# Nanobody substitutions against a HigA2-like protein

The target was a HigA2-like helix-turn-helix domain-containing protein from Commensalibacter intestini, possibly a single domain of it: MRWECNENVSMITSLDIKKNTQGMLNELLQFYKQQGYIQREAQCLISKAVGISKHALSSLCVGKSKKIDAHVYLNIHQYHQEVMGNT

The starting binder was a 124-residue nanobody (VHH): QVQLVESGGGLVQAGGSLKVSCAASGRTFSTAFLAWFRQAPGKEREFVSGIDWDDSTYYADSVKGRFTISRDNTKNTVSLQMDSLKPEDTAVYYCAASLGLREGYRRPENYKYWGQGTQVTVSS

Structure prediction before any mutation:
Amino acid sequence: MRWECNENVSMITSLDIKKNTQGMLNELLQFYKQQGYIQREAQCLISKAVGISKHALSSLCVGKSKKIDAHVYLNIHQYHQEVMGNT
Amino acid sequence: QVQLVESGGGLVQAGGSLKVSCAASGRTFSTAFLAWFRQAPGKEREFVSGIDWDDSTYYADSVKGRFTISRDNTKNTVSLQMDSLKPEDTAVYYCAASLGLREGYRRPENYKYWGQGTQVTVSS
């Protein structure tokens, strides 16, 4: 993800992180459902893998979280690359 | 990200028992689909057993009732207890892992992570 350097950098950066996190988590849910896991199983698996609660996962998936810790974002990003990268 | 190291192979008499273990590293061990494959000389690598993150277990027909897979998330190990061993079980046994594989788990091409293998030899 690239950031634009302008007067709204921190706000734009926060919105981009939320959209990217939401996208990555929803792609992971869809991937696991295609692999034969039901929604509840996929949520449990993903939340355990990235180290967040199922409540936090649900909030991030719908874009309701107000802020995302950098290490949580990096864990999600890395996990997304591990699962969705080369097959 | 995931490294796998097998141990516990060796020589055993037919009808005997042996336990092979796989130590895994990496932060996602407890959520991986873990499997054992084996390869005899001149043959293709074949699925032996697998265990999913929820401890659901899977076995090749040739080993059902004789082999038992288990995982220990506190030690980051997956083990295969092999009972009633036959000479036909002689092979290199490989530990393998995938991060999202409830379908197609019998196909070795669907696994990203592999150990180096441990030799199991069953003498008659």

The site was largely helical. The binder's CDR1 lay against target L45, K48, A49, Q78 and Y79, and CDR2 against Y37, E41, C44 and L45. CDR3 reached target Y32, Q35, Y37, E41, E82 and V83.

All structures and binding effects here are model predictions, and experiments might show otherwise. Residues are numbered sequentially along each chain, not by an antibody scheme. Every substitution was in the binder, and each candidate was built on and compared with the working design, the best one up to that point.

## 1. D54Y

D54Y in CDR2 was predicted to weaken binding greatly. The aspartate had sat close to target E41, a pairing of like charges. Tyrosine removed that charge, yet the model found no reliable placement for the binder, so any relief from repulsion was apparently outweighed. The starting design was kept.

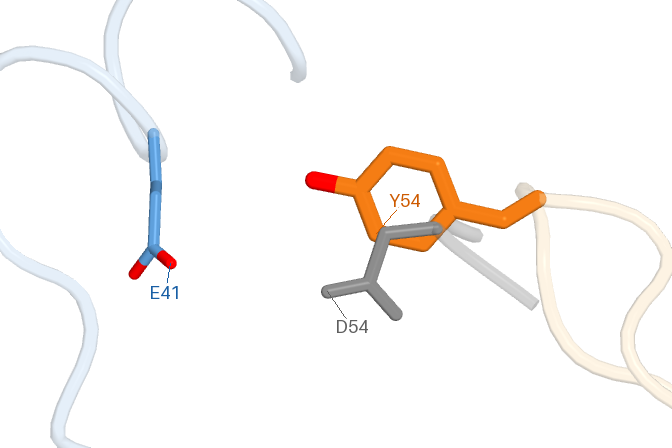
D54Y beside target E41, with the old side chain in gray, the new one in orange and target residues in blue. These views use one predicted model apiece and draw its polar contacts as dashes; the text counts only contacts that most of the models share.

## 2. G100F

G100F in CDR3 made the binder much less likely to bind, by the model, and was dropped. The glycine had only grazed target F31, Y32 and Q35, and with phenylalanine the complex had no dependable structure. There may have been no room for a ring, or the loop may have needed glycine's backbone freedom.

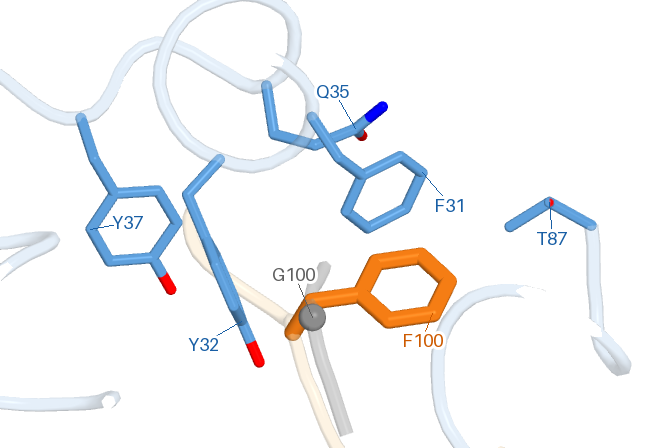
G100F with target F31, Y32, Q35, Y37 and T87.

## 3. T31I

With T31I in CDR1, predicted binding was essentially unchanged. Threonine had rested against target L45, K48 and A49, and isoleucine kept those contacts while also reaching Y79. A branched hydrocarbon suited this mostly nonpolar patch, but the added contact brought no clear gain, and threonine stayed.

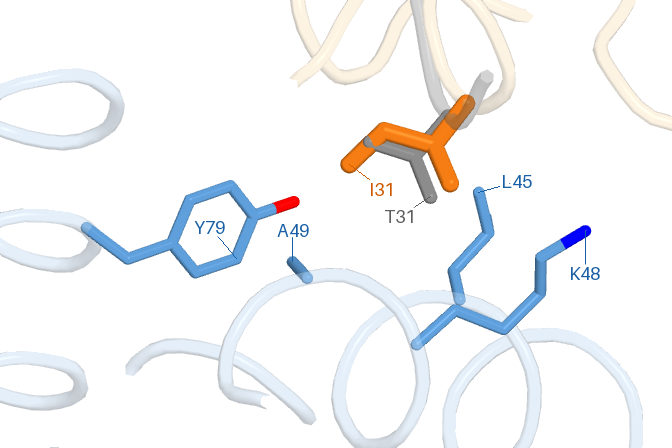
T31I among target L45, K48, A49 and Y79.

## 4. T31Y/G100W/R102I

T31Y/G100W/R102I was predicted to impair binding severely and was set aside. It put large rings at binder positions 31 and 100. It also removed R102 of CDR3, which had lain against target Y37 and formed a salt bridge with E41. The binder could not be placed with confidence. Crowding and the lost charge pair were both plausible causes, but their effects could not be separated.

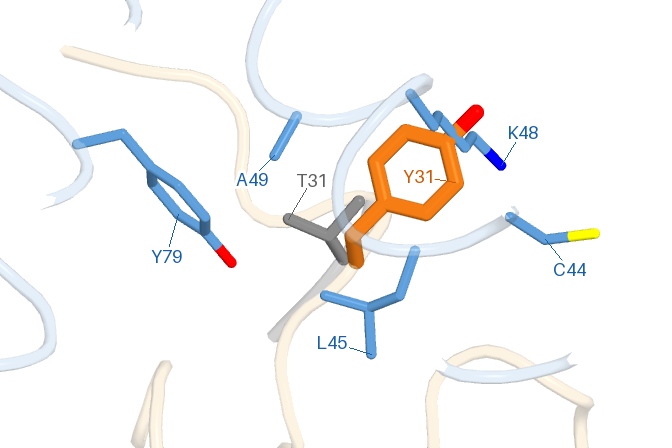
T31Y, with the variant laid onto the earlier design's pose, beside target C44, L45, K48, A49 and Y79.

## 5. G100Y

G100Y was expected to hurt badly and was not kept. Glycine's light touch on target F31, Y32 and Q35 again gave way to an uncertain complex. Tyrosine's hydroxyl made the ring no more acceptable than phenylalanine's, suggesting a problem of size or loop shape more than polarity.

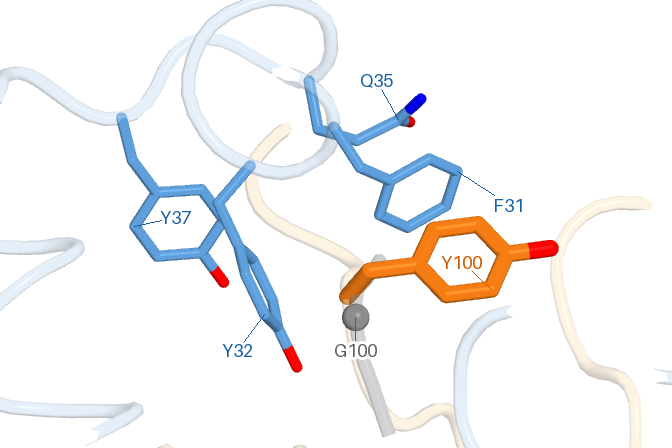
G100Y with target F31, Y32, Q35 and Y37.

## 6. T31V/G100T/E103L

T31V/G100T/E103L reduced predicted binding. Binder T31 had contacted the target's L45 patch and E103, in CDR3, had leaned on target Q35, but the variant had no trustworthy fit from which to read new contacts. Losing G100 was a reasonable suspect given the earlier candidates, although threonine was not tested there alone. The starting design remained in place.

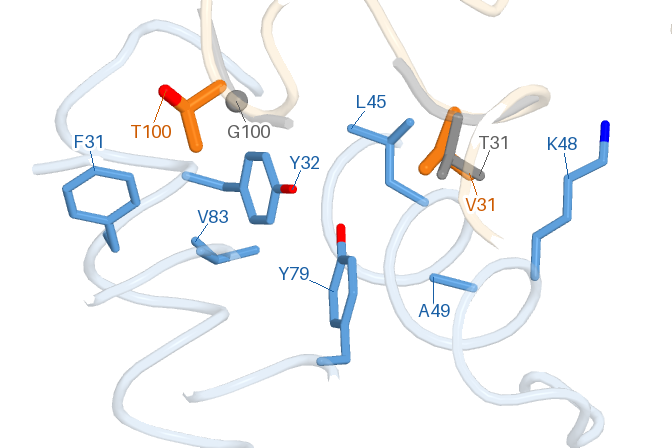
T31V and G100T with target F31, Y32, L45, K48, A49, Y79 and V83.

## 7. R102Y

The model rated R102Y far less likely to bind, and arginine was retained. Its long side chain had both covered target Y37 and paired with E41. Tyrosine could in principle pack against a ring but could not supply the positive charge, which may explain why no convincing complex formed.

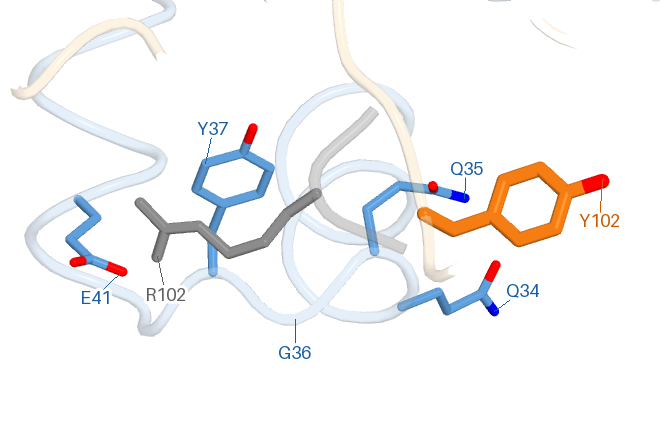
R102Y, with the variant laid onto the earlier design's pose, near target Q34, Q35, G36, Y37 and E41.

## 8. D54G

D54G was predicted to weaken binding and was discarded. It removed the negative charge near target E41 without adding bulk, yet the binder's position became uncertain. Since both tyrosine and glycine fared worse, the aspartate may have helped to shape CDR2. Its contact with the target did not explain its value.

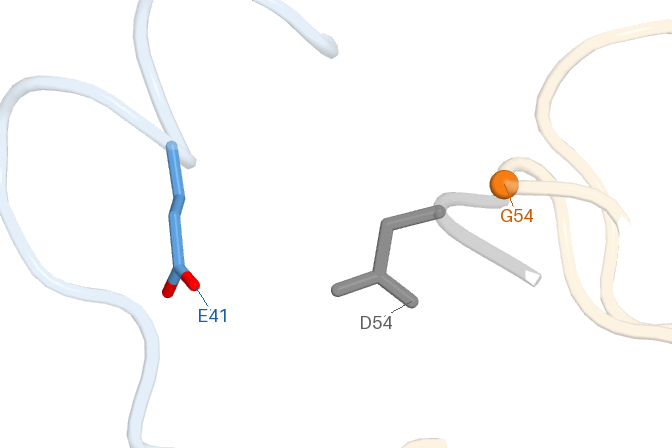
D54G beside target E41.

## 9. R27W

R27W in CDR1 was expected to hurt binding. Arginine had lain against target Q78, whereas tryptophan left the model without a reliable arrangement. A rigid, bulky ring may have suited this polar edge of the site less well than a flexible, charged chain. The working design was still the starting one.

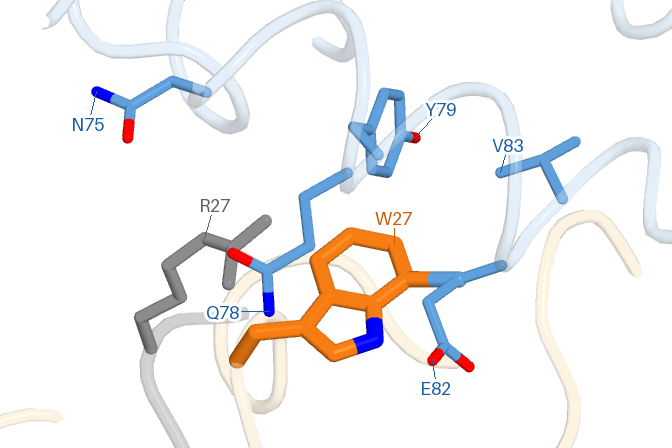
R27W with target N75, Q78, Y79, E82 and V83.

## 10. L99F

L99F in CDR3 was predicted to strengthen binding, and it became the working design. Leucine had contacted target E82 and V83, with a backbone hydrogen bond to Y32. Phenylalanine lost that bond but kept the packing and extended it to Y79, so the larger ring probably covered this partly hydrophobic surface better.

Nearby contacts shifted too. Binder R27 settled against target E82 and binder Y113 formed a hydrogen bond to it, while binder T28 left target Y79.

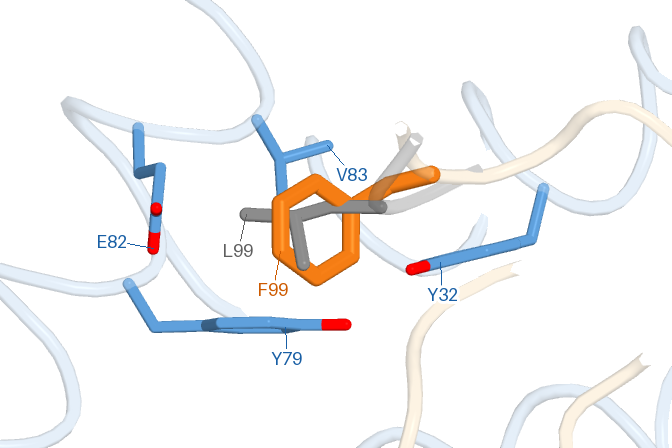
L99F among target Y32, Y79, E82 and V83.

## 11. R27K

R27K left predicted binding about where it was. In the working design, arginine packed against target E82 and formed a salt bridge with it, whereas lysine held no lasting contact. Binder Y113 also lost its bond to E82, but binder T28 gained one and returned to target Y79. That exchange may have compensated, suggesting that the salt bridge was dispensable. Arginine stayed.

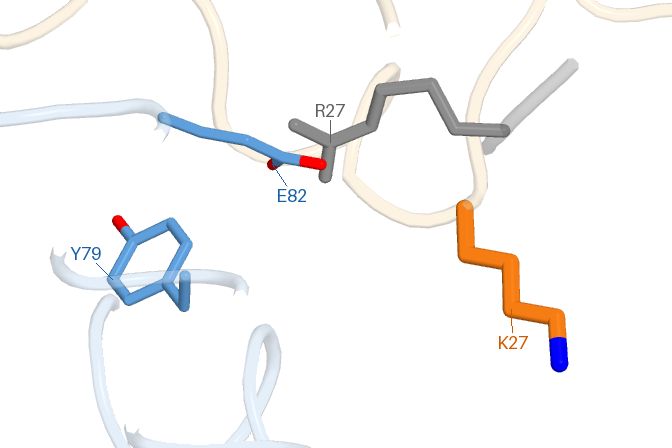
R27K near target Y79 and E82.

## 12. S30G/D52L/F99L

Predicted binding was sharply reduced by S30G/D52L/F99L, which was not adopted. In CDR2, D52 had packed against and hydrogen-bonded to target Y37, while leucine, lacking a polar group, only brushed it. Position 30 lost its faint contact with target K48, and L99 touched the same residues as F99 had.

Elsewhere, binder W53 lost target C44 and binder R27 lost E82, despite new contacts from binder Q1, R27 and T28 to target E82, Q78 and Y79, respectively. A loosened CDR2 and the reversal of L99F may both have contributed, but no single cause was isolated.

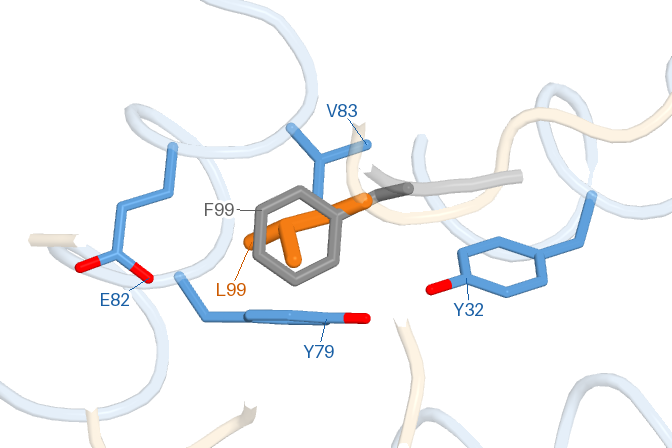
F99L among target Y32, Y79, E82 and V83.

## 13. E103R

E103R was predicted to improve binding and joined L99F in the working design. Glutamate had by then been only skimming target Q35. Arginine lay along Q35 and G36 and made a hydrogen bond to the backbone of Q34, so its reach and closer packing probably helped. At the other side of the site, binder T28 engaged target Y79 and E82, while binder R27 and Y113 lost their interactions with E82.

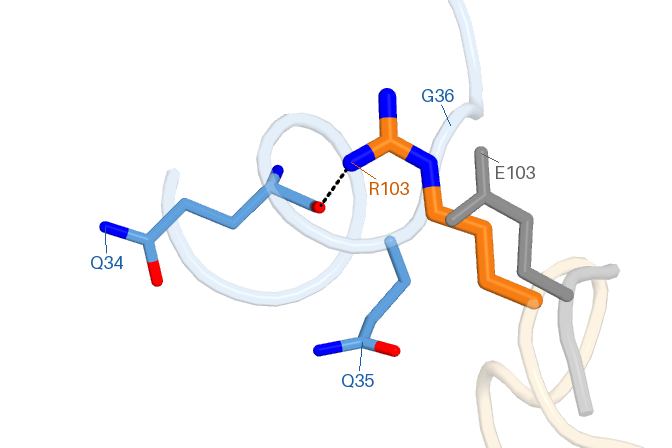
E103R with target Q34, Q35 and G36.

## 14. R102D

R102D was predicted to impair binding heavily and was rejected. Arginine had provided packing and a backbone hydrogen bond to target Y37, as well as the salt bridge to E41. With aspartate, no dependable complex emerged. A short, negative side chain would be expected to lose packing and could repel E41.

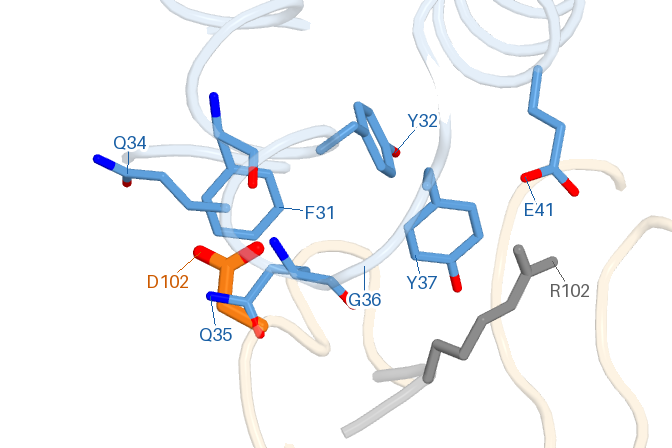
R102D, with the variant laid onto the earlier design's pose, near target F31, Y32, Q34, Q35, G36, Y37 and E41.

## 15. R102N

R102N was also much less likely to bind, by the model, so arginine stayed. Neutral asparagine left the binder's placement just as unresolved, indicating that repulsion alone did not account for the aspartate result. Taken with tyrosine, these results suggested that target Y37 and E41 called for length and positive charge together.

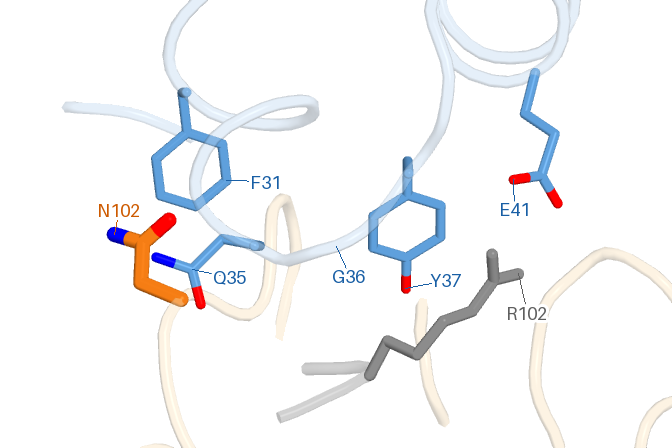
R102N, with the variant laid onto the earlier design's pose, near target F31, Q35, G36, Y37 and E41.

## 16. Y113F

Y113F in CDR3 made no appreciable difference to predicted binding and was not carried forward. Tyrosine had been in only marginal contact with target E82 and T87, and phenylalanine made no consistent contact. The hydroxyl apparently contributed little in this design.

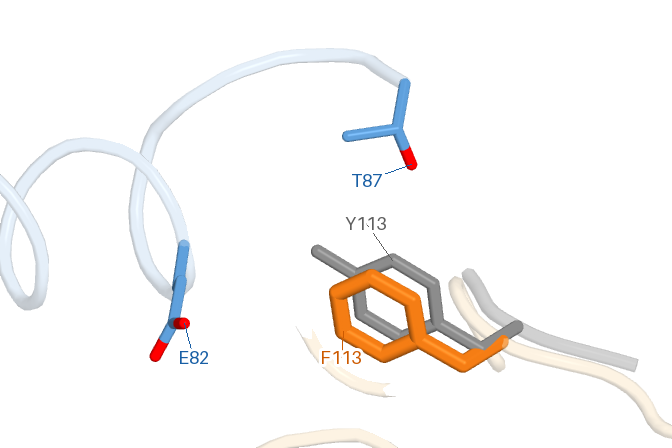
Y113F near target E82 and T87.

## 17. T31V/A32L/R103L

T31V/A32L/R103L was predicted to strengthen binding and became the working design. Valine kept threonine's contacts with target L45, K48 and A49 while replacing a hydroxyl with a methyl group. Leucine at 103 gave up the bond to the target Q34 backbone but still lay on Q35 and G36. Binder position 32 had no stable target contact before or after, so any effect there was probably indirect. Binder F99 gained target F31, and binder T28 lost its bond to E82.

Better nonpolar packing was a plausible explanation, though no substitution could be credited alone. V31 and L103 had also appeared in candidate 6, adding to the suspicion that G100T was the liability there, although the backgrounds differed.

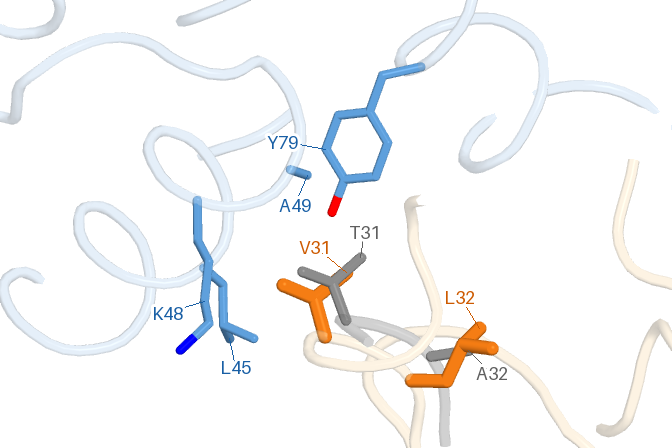
T31V and A32L with target L45, K48, A49 and Y79.

## The resulting design

The best design overall was candidate 17, which differed from the start by T31V/A32L/L99F/E103L. Its predicted binding was far better than the starting design's, and its interface was modelled with confidence.

Its sequence was: QVQLVESGGGLVQAGGSLKVSCAASGRTFSVLFLAWFRQAPGKEREFVSGIDWDDSTYYADSVKGRFTISRDNTKNTVSLQMDSLKPEDTAVYYCAASFGLRLGYRRPENYKYWGQGTQVTVSS

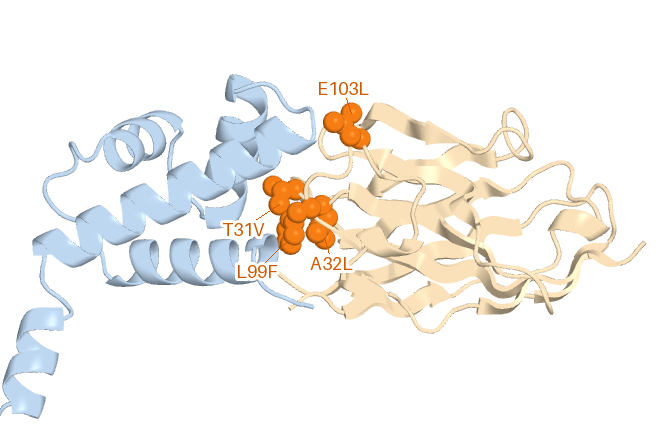
The whole final complex, with the target in pale blue, the binder in pale orange and side chains that differ from the start as orange spheres.

## What the predictions favor at this site

The predictions favored a polar anchor on target Y37 and E41. Binder R102 supplied length and positive charge, D52 and the backbones of L101 and R102 hydrogen-bonded to Y37, and W53 covered E41, C44 and L45. D52 and W53 were never varied alone, so their individual importance was less certain.

Around that anchor, the model favored nonpolar packing: an aromatic ring at binder 99 against target F31, Y79, E82 and V83, and a modest branched side chain at binder 31 against L45, K48 and A49. At binder 103, arginine or leucine could cover target Q35 and G36, though leucine there, like V31 and L32, was supported only in combination. Binder Q1 and K112 added hydrogen bonds around target E82, while the rim positions 27 and 113 tolerated conservative changes.

The predictions argued against replacing binder R102, adding bulk at G100, placing tryptophan at 27, or removing D54 merely because it sat near a like charge.